Notes on a nanobody interface with an acyl carrier protein

A small helical protein can offer a binder an awkward surface: greasy side chains lie in narrow strips, with acids and bases set closely between them. A partner has to cover the grease without stranding a charge, and to answer each charge with its opposite. The target in these notes is such a case, an acyl carrier protein from Pseudonocardiaceae, possibly one domain of a longer chain. Proteins of this family carry growing acyl chains between enzymes. The binder is a nanobody. All structures and all verdicts on binding given here were computed; none was measured in an experiment.

Target sequence: MTARLREILVDLLDLDRELADTDGRHTVEDWNSLAHVRIVHALETEFAVRLPDWVLTADRITVAELAKLIESA
Starting nanobody sequence: QVQLVEYGGGSVQAGGYLRLSCVASGSISSIIDIGWYRQAPGKERELVASISRSGRTSYADSVKGRFTISRDNAKNTVYLQMNSLKPEDTAVYYCAALSLSGSIREYWGQGTQVTVSS

Residues are numbered sequentially along each chain as shown, not by an antibody scheme. On the target, the modelled site combined hydrophobic Leu12, Leu34, Val37, Ala42 and Leu56 with acidic Asp11, Glu44, Glu46 and Asp53 and basic Arg38 and Arg50. His41 sat among them. In the starting nanobody, Arg56 in the second binding loop (CDR2) formed salt bridges with target Glu44 and Asp53, although it also lay near the like charge of Arg50. Glu106 in the third loop (CDR3) paired with target Arg38. Framework residues Tyr37 and Leu47 both rested on target Leu34. Each round below was made on the parent sequence, meaning the best design up to that point.

Round 1 combined isoleucine 32 to leucine, in the first loop (CDR1), with leucine 98 to isoleucine, in CDR3. Ile32 had lain against target Ala42 and Thr45, and Leu98 against target Arg38. The pair was predicted to be deleterious, and the parent sequence stayed as it was. Neither new side chain could be placed reliably in the model. Both changes kept the residue hydrophobic and altered only its shape, so fit is the likelier issue, but the round cannot say at which position.

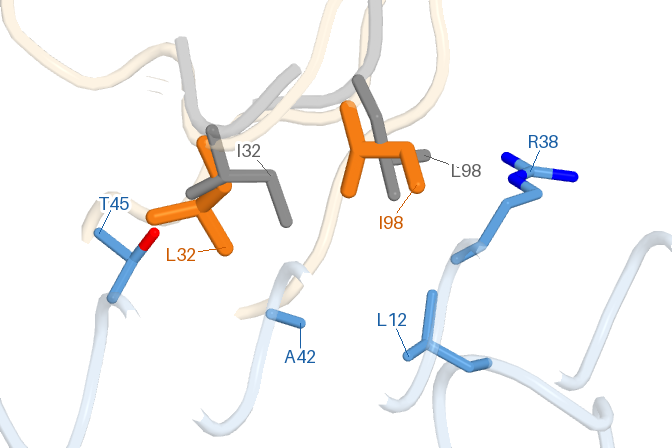
Isoleucine 32 to leucine and leucine 98 to isoleucine, with the old side chains in gray, the new ones in orange and target Leu12, Arg38, Ala42 and Thr45 in blue. Only one of the repeated predictions is pictured each time, with dashes for its possible hydrogen bonds; the text follows the consensus of the predictions, so the two can differ.

Round 2 took arginine 53 to serine, in CDR2. The arginine had only grazed target Thr45. This change was predicted to be neutral, and it was not carried forward. Ser53 made a hydrogen bond to Thr45. Perhaps that small polar contact made up for the loss of a long side chain that had been doing little.

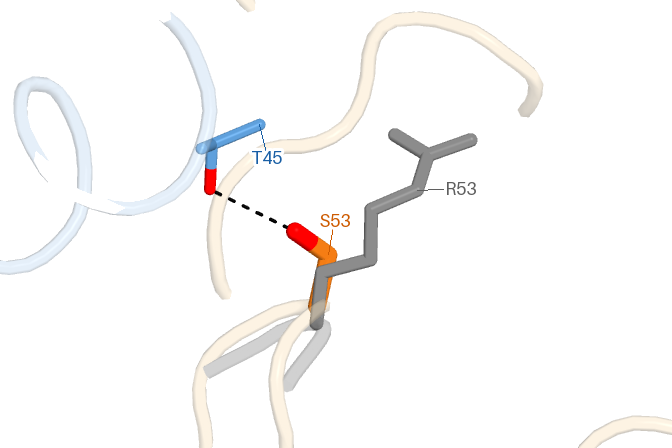
Arginine 53 to serine, beside target Thr45.

Round 3 made two changes in CDR2: serine 52 to glycine and serine 54 to asparagine. Ser52 had packed against target His41, while Ser54 had scarcely met target Glu44. Together they were predicted to be beneficial, and both were carried into the parent sequence. Gly52 kept only a marginal touch on His41, whereas Asn54 gained a hydrogen bond to Glu44. The longer polar side chain of asparagine may suit that acid, though the two changes arrived together and the credit cannot be divided.

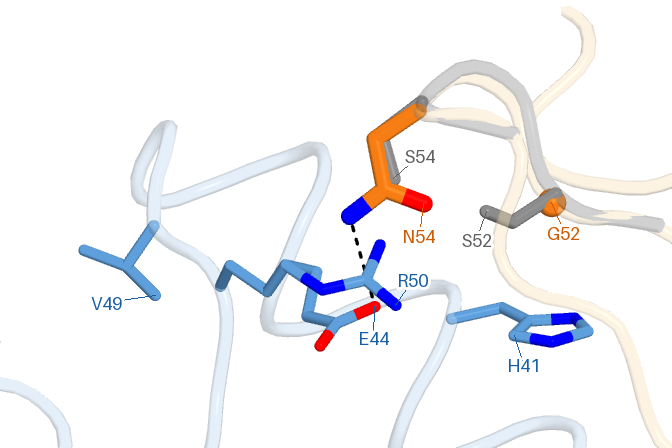
Serine 52 to glycine and serine 54 to asparagine, near target His41, Glu44, Val49 and Arg50.

Round 4 changed isoleucine 104 to tryptophan, in CDR3. Ile104 had packed against target Asp11 and Leu12, and its backbone had made a hydrogen bond to Asp11. The change was predicted to be deleterious, so Ile104 was kept. Trp104 spread over target Ile8, Asp11, Leu12 and Ala42, but the backbone hydrogen bond was gone. Leu98 picked up Leu12, while Tyr37 lost its hydrogen bond to Arg38 and Leu47 lost Leu34. A side chain this large probably fitted only by disturbing its neighbours.

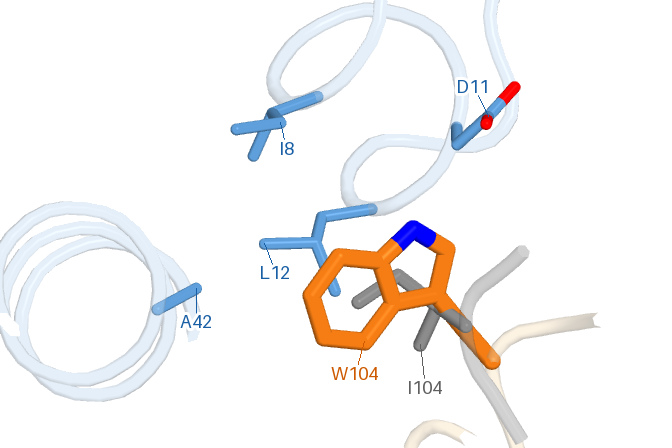
Isoleucine 104 to tryptophan, with target Ile8, Asp11, Leu12 and Ala42.

Round 5 paired arginine 53 to glutamine with isoleucine 104 to valine. In the parent sequence Arg53 still had slight contact with target Thr45, and Ile104 held Asp11 and Leu12 as before. The combination was predicted to be neutral, and neither change was kept. Gln53 settled against Thr45. Val104 preserved the backbone hydrogen bond to Asp11 and the packing on both target residues, and Leu98 now reached Leu12 as well. Valine is only slightly smaller than isoleucine and just as greasy, which may be why so little shifted.

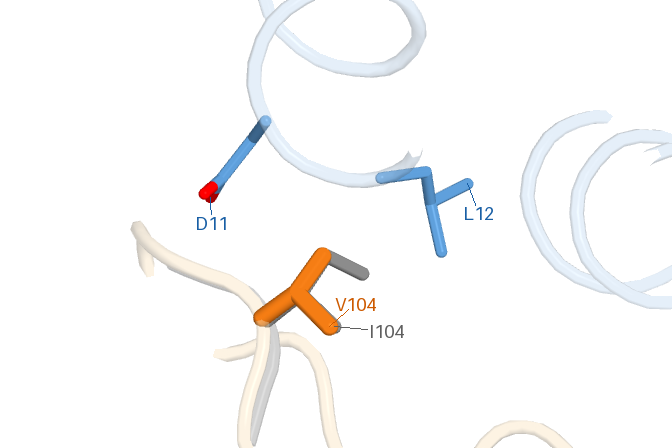
Isoleucine 104 to valine, with target Asp11 and Leu12.

Round 6 returned to CDR1 with a single change, isoleucine 32 to valine. The isoleucine had been lying on target Ala42 and Thr45. The outcome was predicted to be neutral, and Ile32 remained in the parent sequence. Val32 covered the same two residues. It is a similar hydrophobic side chain, a little shorter, and the lost bulk seems to have mattered little.

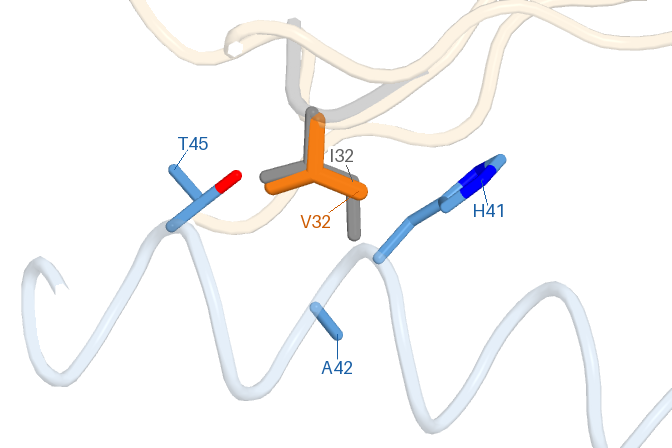
Isoleucine 32 to valine, with target His41, Ala42 and Thr45.

Round 7 tried serine 58 to proline, near the end of CDR2. Ser58 had touched target Val37. The change was predicted to be strongly deleterious, and the serine stayed. Pro58 leaned on His41 instead of Val37. Elsewhere Leu98 gained Leu12, Ile104 gained Ile8, and the backbone of Gly102 made a hydrogen bond to target Arg4, but the hydrogen bond from Tyr37 to Arg38 and the packing of Leu47 on Leu34 both disappeared. Proline's rigid ring may have forced the loop into a less suitable course.

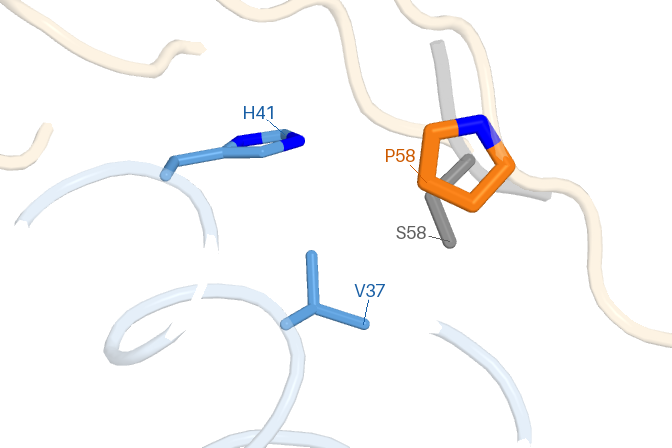
Serine 58 to proline, with target Val37 and His41.

Round 8 joined glycine 52 to asparagine with arginine 56 to glutamate. Gly52 had little contact beyond a brush with target His41. Arg56 was far busier: it packed on His41, Glu44, Arg50 and Leu56, formed salt bridges with Glu44 and Asp53, and made a hydrogen bond to the backbone of Leu51. The double change was predicted to be strongly deleterious, and the parent sequence was left alone. Neither replacement found a dependable position. Glutamate would set a negative charge near two target acids, a plausible source of trouble, although the round does not separate it from the change at 52.

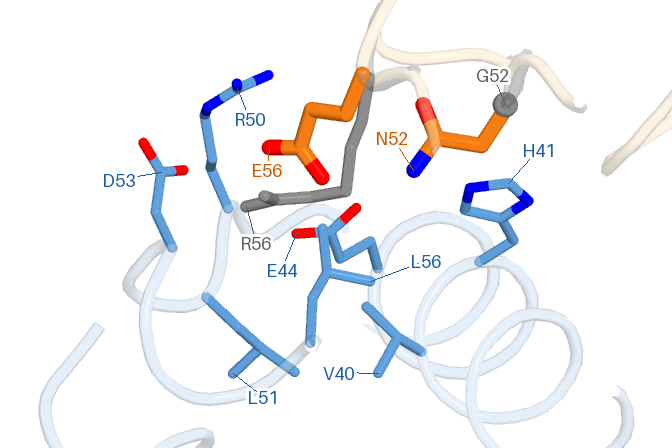
Arginine 56 to glutamate and glycine 52 to asparagine, laid onto the earlier design's pose, with target Val40, His41, Glu44, Arg50, Leu51, Asp53 and Leu56.

Round 9 changed isoleucine 51 to serine, also in CDR2. Ile51 had been at the margin of the interface, just reaching target His41. The change was predicted to be deleterious, and Ile51 was retained. Ser51 had the same faint contact with His41, so the contacts do not explain the loss. The isoleucine may matter more as hydrophobic support within the nanobody than as a contact with the target.

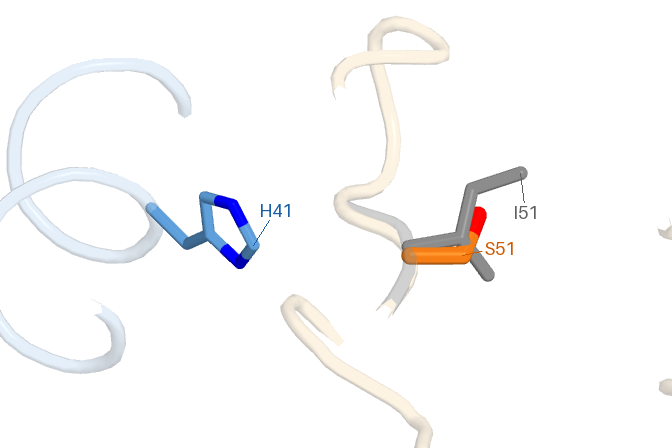
Isoleucine 51 to serine, with target His41.

Round 10 changed leucine 100 to isoleucine, in CDR3. In the parent sequence Leu100 lay against target Glu46. The result was predicted to be deleterious, and the leucine was kept. Ile100 turned up against Ile8 rather than Glu46. A greasy residue meeting a greasy residue ought to be agreeable, so the contacts offer no clear reason; the different shape of the side chain is one possibility.

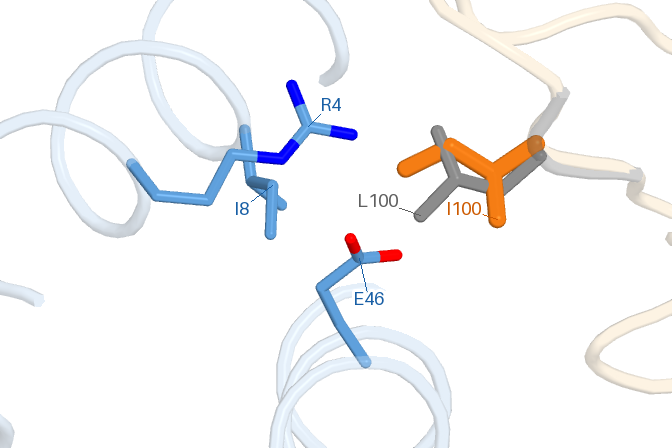
Leucine 100 to isoleucine, with target Arg4, Ile8 and Glu46.

Round 11 tested glycine 52 to asparagine by itself. The glycine still did no more than skim target His41. Alone, the change was predicted to be deleterious, and Gly52 stayed. Yet Asn52 packed on His41 and made hydrogen bonds to its backbone and to Glu44. The backbone of Ile32 gained a hydrogen bond to Thr45, Ser58 gained one to His41, and Asn54 exchanged its bond to Glu44 for one to that residue's backbone. The added contacts do not account for the verdict; perhaps the spot simply favors a residue without a side chain.

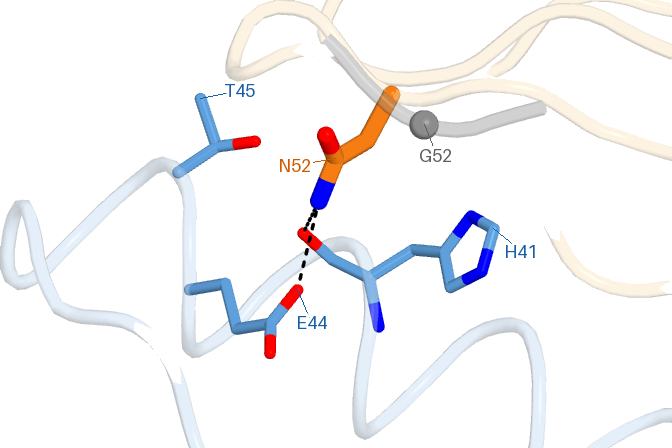
Glycine 52 to asparagine, with target His41, Glu44 and Thr45.

Round 12 set glycine 52 to threonine beside arginine 56 to tyrosine. Gly52 had its usual light touch on His41, and Arg56 its salt bridges with target Glu44 and Asp53, its hydrogen bond to the Leu51 backbone and its broad packing. Together the changes were predicted to be strongly deleterious, and neither was adopted. The model gave no trustworthy placement for either residue. Tyrosine has no positive charge to offer the two acids, which may be much of the problem, but the share owed to Thr52 is unknown.

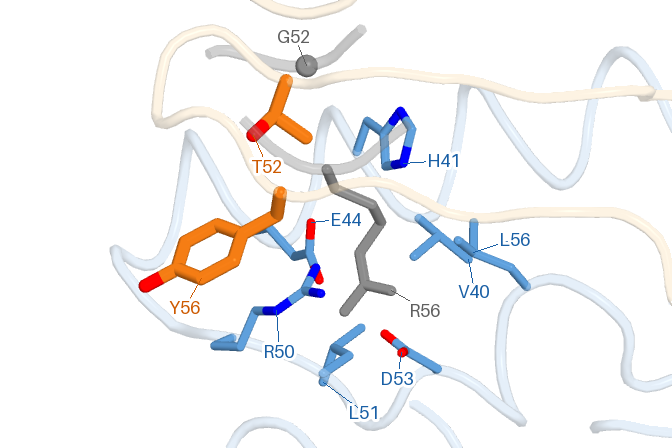
Arginine 56 to tyrosine and glycine 52 to threonine, with target Val40, His41, Glu44, Arg50, Leu51, Asp53 and Leu56.

Round 13 changed arginine 53 to phenylalanine. The arginine had merely skirted target Thr45. The change was predicted to be strongly deleterious, and Arg53 remained. Phe53 had no reliable place in the model. Polar serine and glutamine had both been tolerated here, so a large, greasy ring may be what this position cannot accommodate.

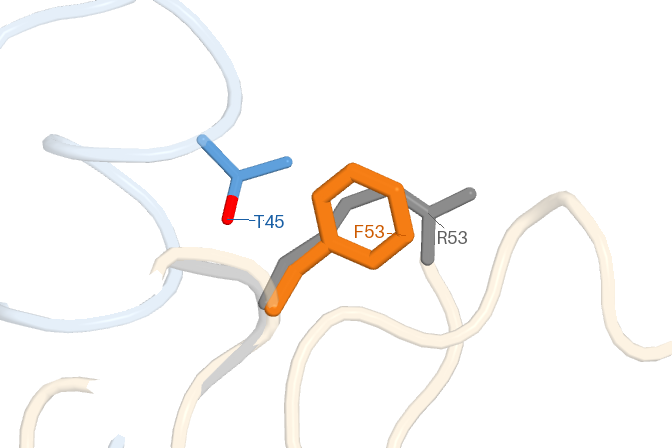
Arginine 53 to phenylalanine, with target Thr45.

Round 14 combined leucine 98 to proline with isoleucine 104 to valine, both in CDR3. Leu98 had packed on target Arg38, and Ile104 had held Asp11 and Leu12. The pair was predicted to be strongly deleterious, and the parent sequence did not change. Neither residue was positioned with confidence. Val104 had been harmless alongside Gln53, so suspicion falls on proline and its stiff backbone, though Pro98 was not tested alone.

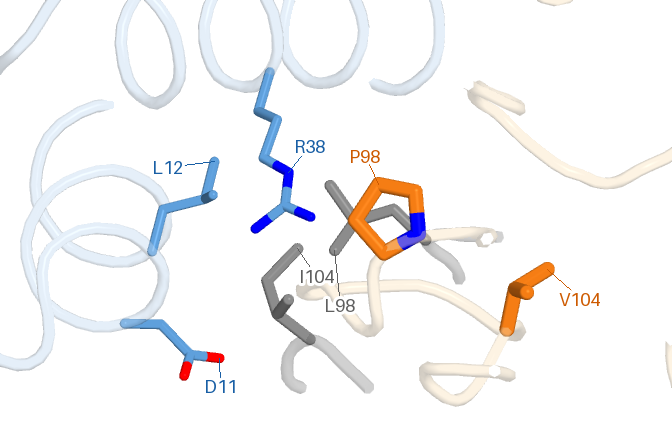
Isoleucine 104 to valine and leucine 98 to proline, laid onto the earlier design's pose, with target Asp11, Leu12 and Arg38.

Round 15 came back to position 58, this time with serine 58 to tyrosine. The serine's one contact was with target Val37. The change was predicted to be strongly beneficial, and Tyr58 joined Gly52 and Asn54 in the parent sequence. Tyr58 packed on both Val37 and Leu56. Nearby, Ser50 gained a hydrogen bond to His41 while Asp33 lost its own. A broad aromatic ring probably covers these two hydrophobic residues far better than a small polar side chain can.

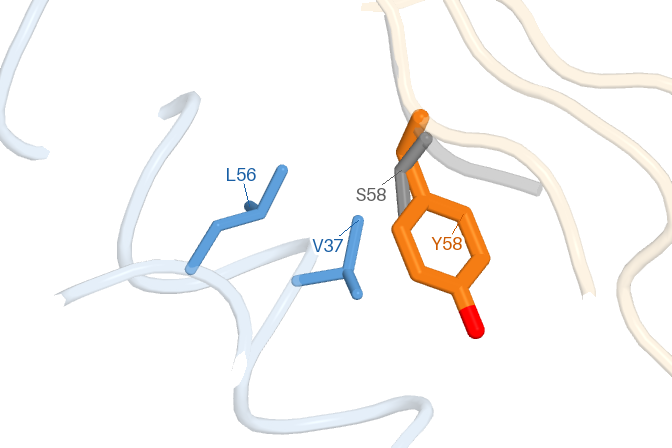
Serine 58 to tyrosine, with target Val37 and Leu56.

Round 16 put glycine 52 to threonine together with glutamate 106 to valine. Gly52 was barely in contact with His41, while Glu106 formed the salt bridge with target Arg38. The two were predicted to be strongly deleterious, and both were dropped. Thr52 packed on His41 and Val106 on Arg38. Ile32 also reached His41, and Asp33 regained its hydrogen bond there, but Ser50 lost its own, Asn54 lost Glu44, and Arg53 lost its packing on Thr45. Valine cannot pair with the charge on Arg38, a likely part of the cost, with Thr52 as a possible contributor.

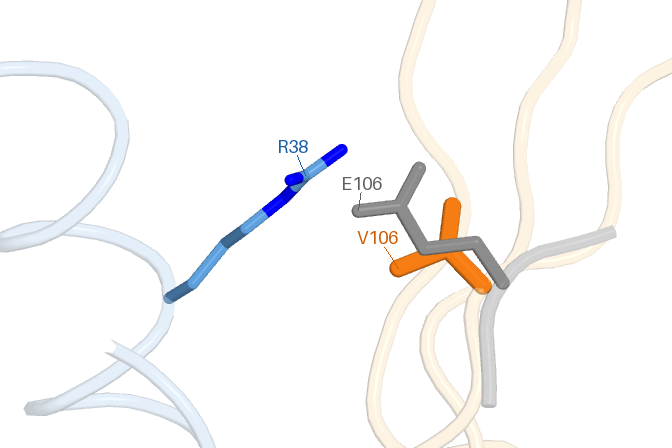
Glutamate 106 to valine, with target Arg38.

Round 17 made asparagine 54 to arginine and tyrosine 58 to aspartate. Asn54 had held its hydrogen bond to target Glu44, and Tyr58 had covered Val37 and Leu56. This pair was predicted to be strongly deleterious, and the parent sequence stood. Arg54 was well occupied, packing on Glu44, Thr45 and Ala48 and making hydrogen bonds to the backbones of Glu44, Ala48 and Val49. Asp58 kept Val37 but not Leu56, and Leu47 let go of Val37. A small charged residue is a poor cover for grease, which may outweigh what Arg54 gained, though neither change was tried alone.

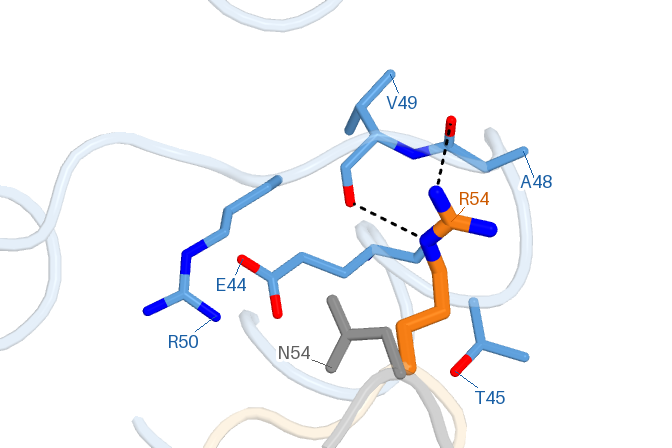
Asparagine 54 to arginine, with target Glu44, Thr45, Ala48, Val49 and Arg50.

Round 18 combined isoleucine 32 to leucine with serine 50 to arginine. Ile32 had packed on target Ala42 and Thr45, and Ser50 had made its hydrogen bond to His41. The outcome was predicted to be strongly deleterious, and neither change was kept. Both new residues lacked a dependable position. Arginine is much larger than serine and may not fit beside His41, but Leu32 had also been present in the unfavorable first round, so the blame stays shared.

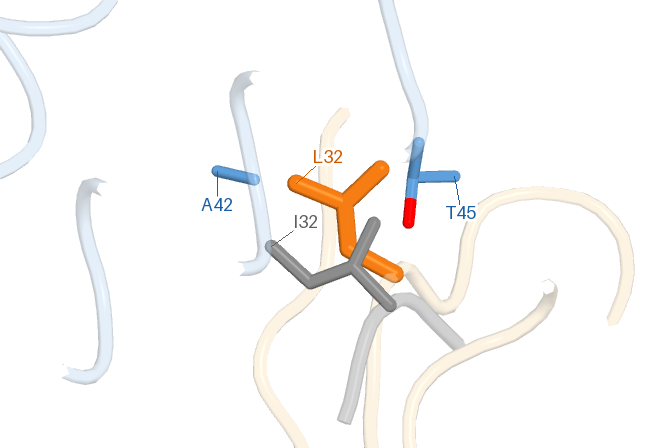
Isoleucine 32 to leucine, with target Ala42 and Thr45.

The best design overall was therefore the one from round 15, which differs from the start by serine 52 to glycine, serine 54 to asparagine and serine 58 to tyrosine. It was predicted to be strongly beneficial relative to the starting nanobody, and its interface was modelled with confidence.

Final nanobody sequence: QVQLVEYGGGSVQAGGYLRLSCVASGSISSIIDIGWYRQAPGKERELVASIGRNGRTYYADSVKGRFTISRDNAKNTVYLQMNSLKPEDTAVYYCAALSLSGSIREYWGQGTQVTVSS

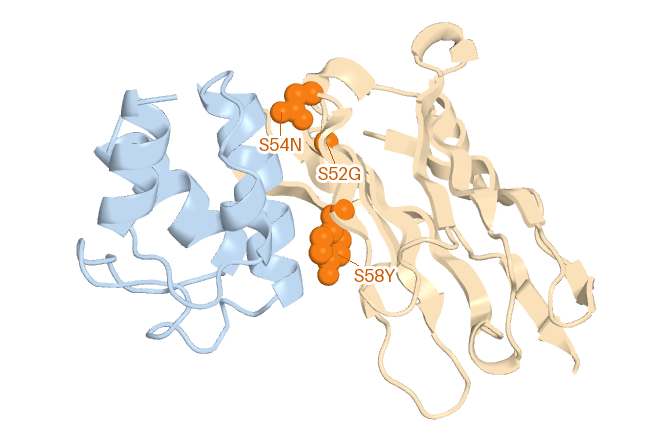
The whole final complex, with the target in pale blue, the nanobody in pale orange and the side chains that differ from the start as orange spheres.

Taken together, the predictions favor a binder that matches this target's charges and covers its greasy strips with side chains of the right shape. At position 58 they favor tyrosine, lying over target Val37 and Leu56; proline there was strongly unfavorable, and aspartate fared badly in a pair. At 56 they favor arginine, facing Glu44 and Asp53. Glutamate and tyrosine both failed there, though each came with a change at 52. Glu106, opposite Arg38, also looks worth keeping, on the evidence of one paired round.

At 52 the predictions favor glycine: asparagine was worse even alone, and threonine appeared only in losing pairs. Asparagine at 54 looks suitable for reaching Glu44, but it arrived together with Gly52, and the arginine tried there was paired with Asp58. Position 32 accepts isoleucine or valine against Ala42 and Thr45, while leucine lost in both of its pairings. Position 104 accepts isoleucine or, in company with Gln53, valine, beside Asp11 and Leu12; tryptophan appears too large.

Leucine is favored over isoleucine at 100 and seems the safer choice at 98, where isoleucine and proline were tried only in pairs. Position 53 tolerates polar side chains but not phenylalanine. Ile51 is best left in place despite its faint contact, and Ser50 is better not exchanged for arginine, with the caution that Leu32 came along in that test. More contacts did not always bring a better prediction, as Asn52 showed, so a new hydrogen bond at this site is not by itself a reason to expect stronger binding.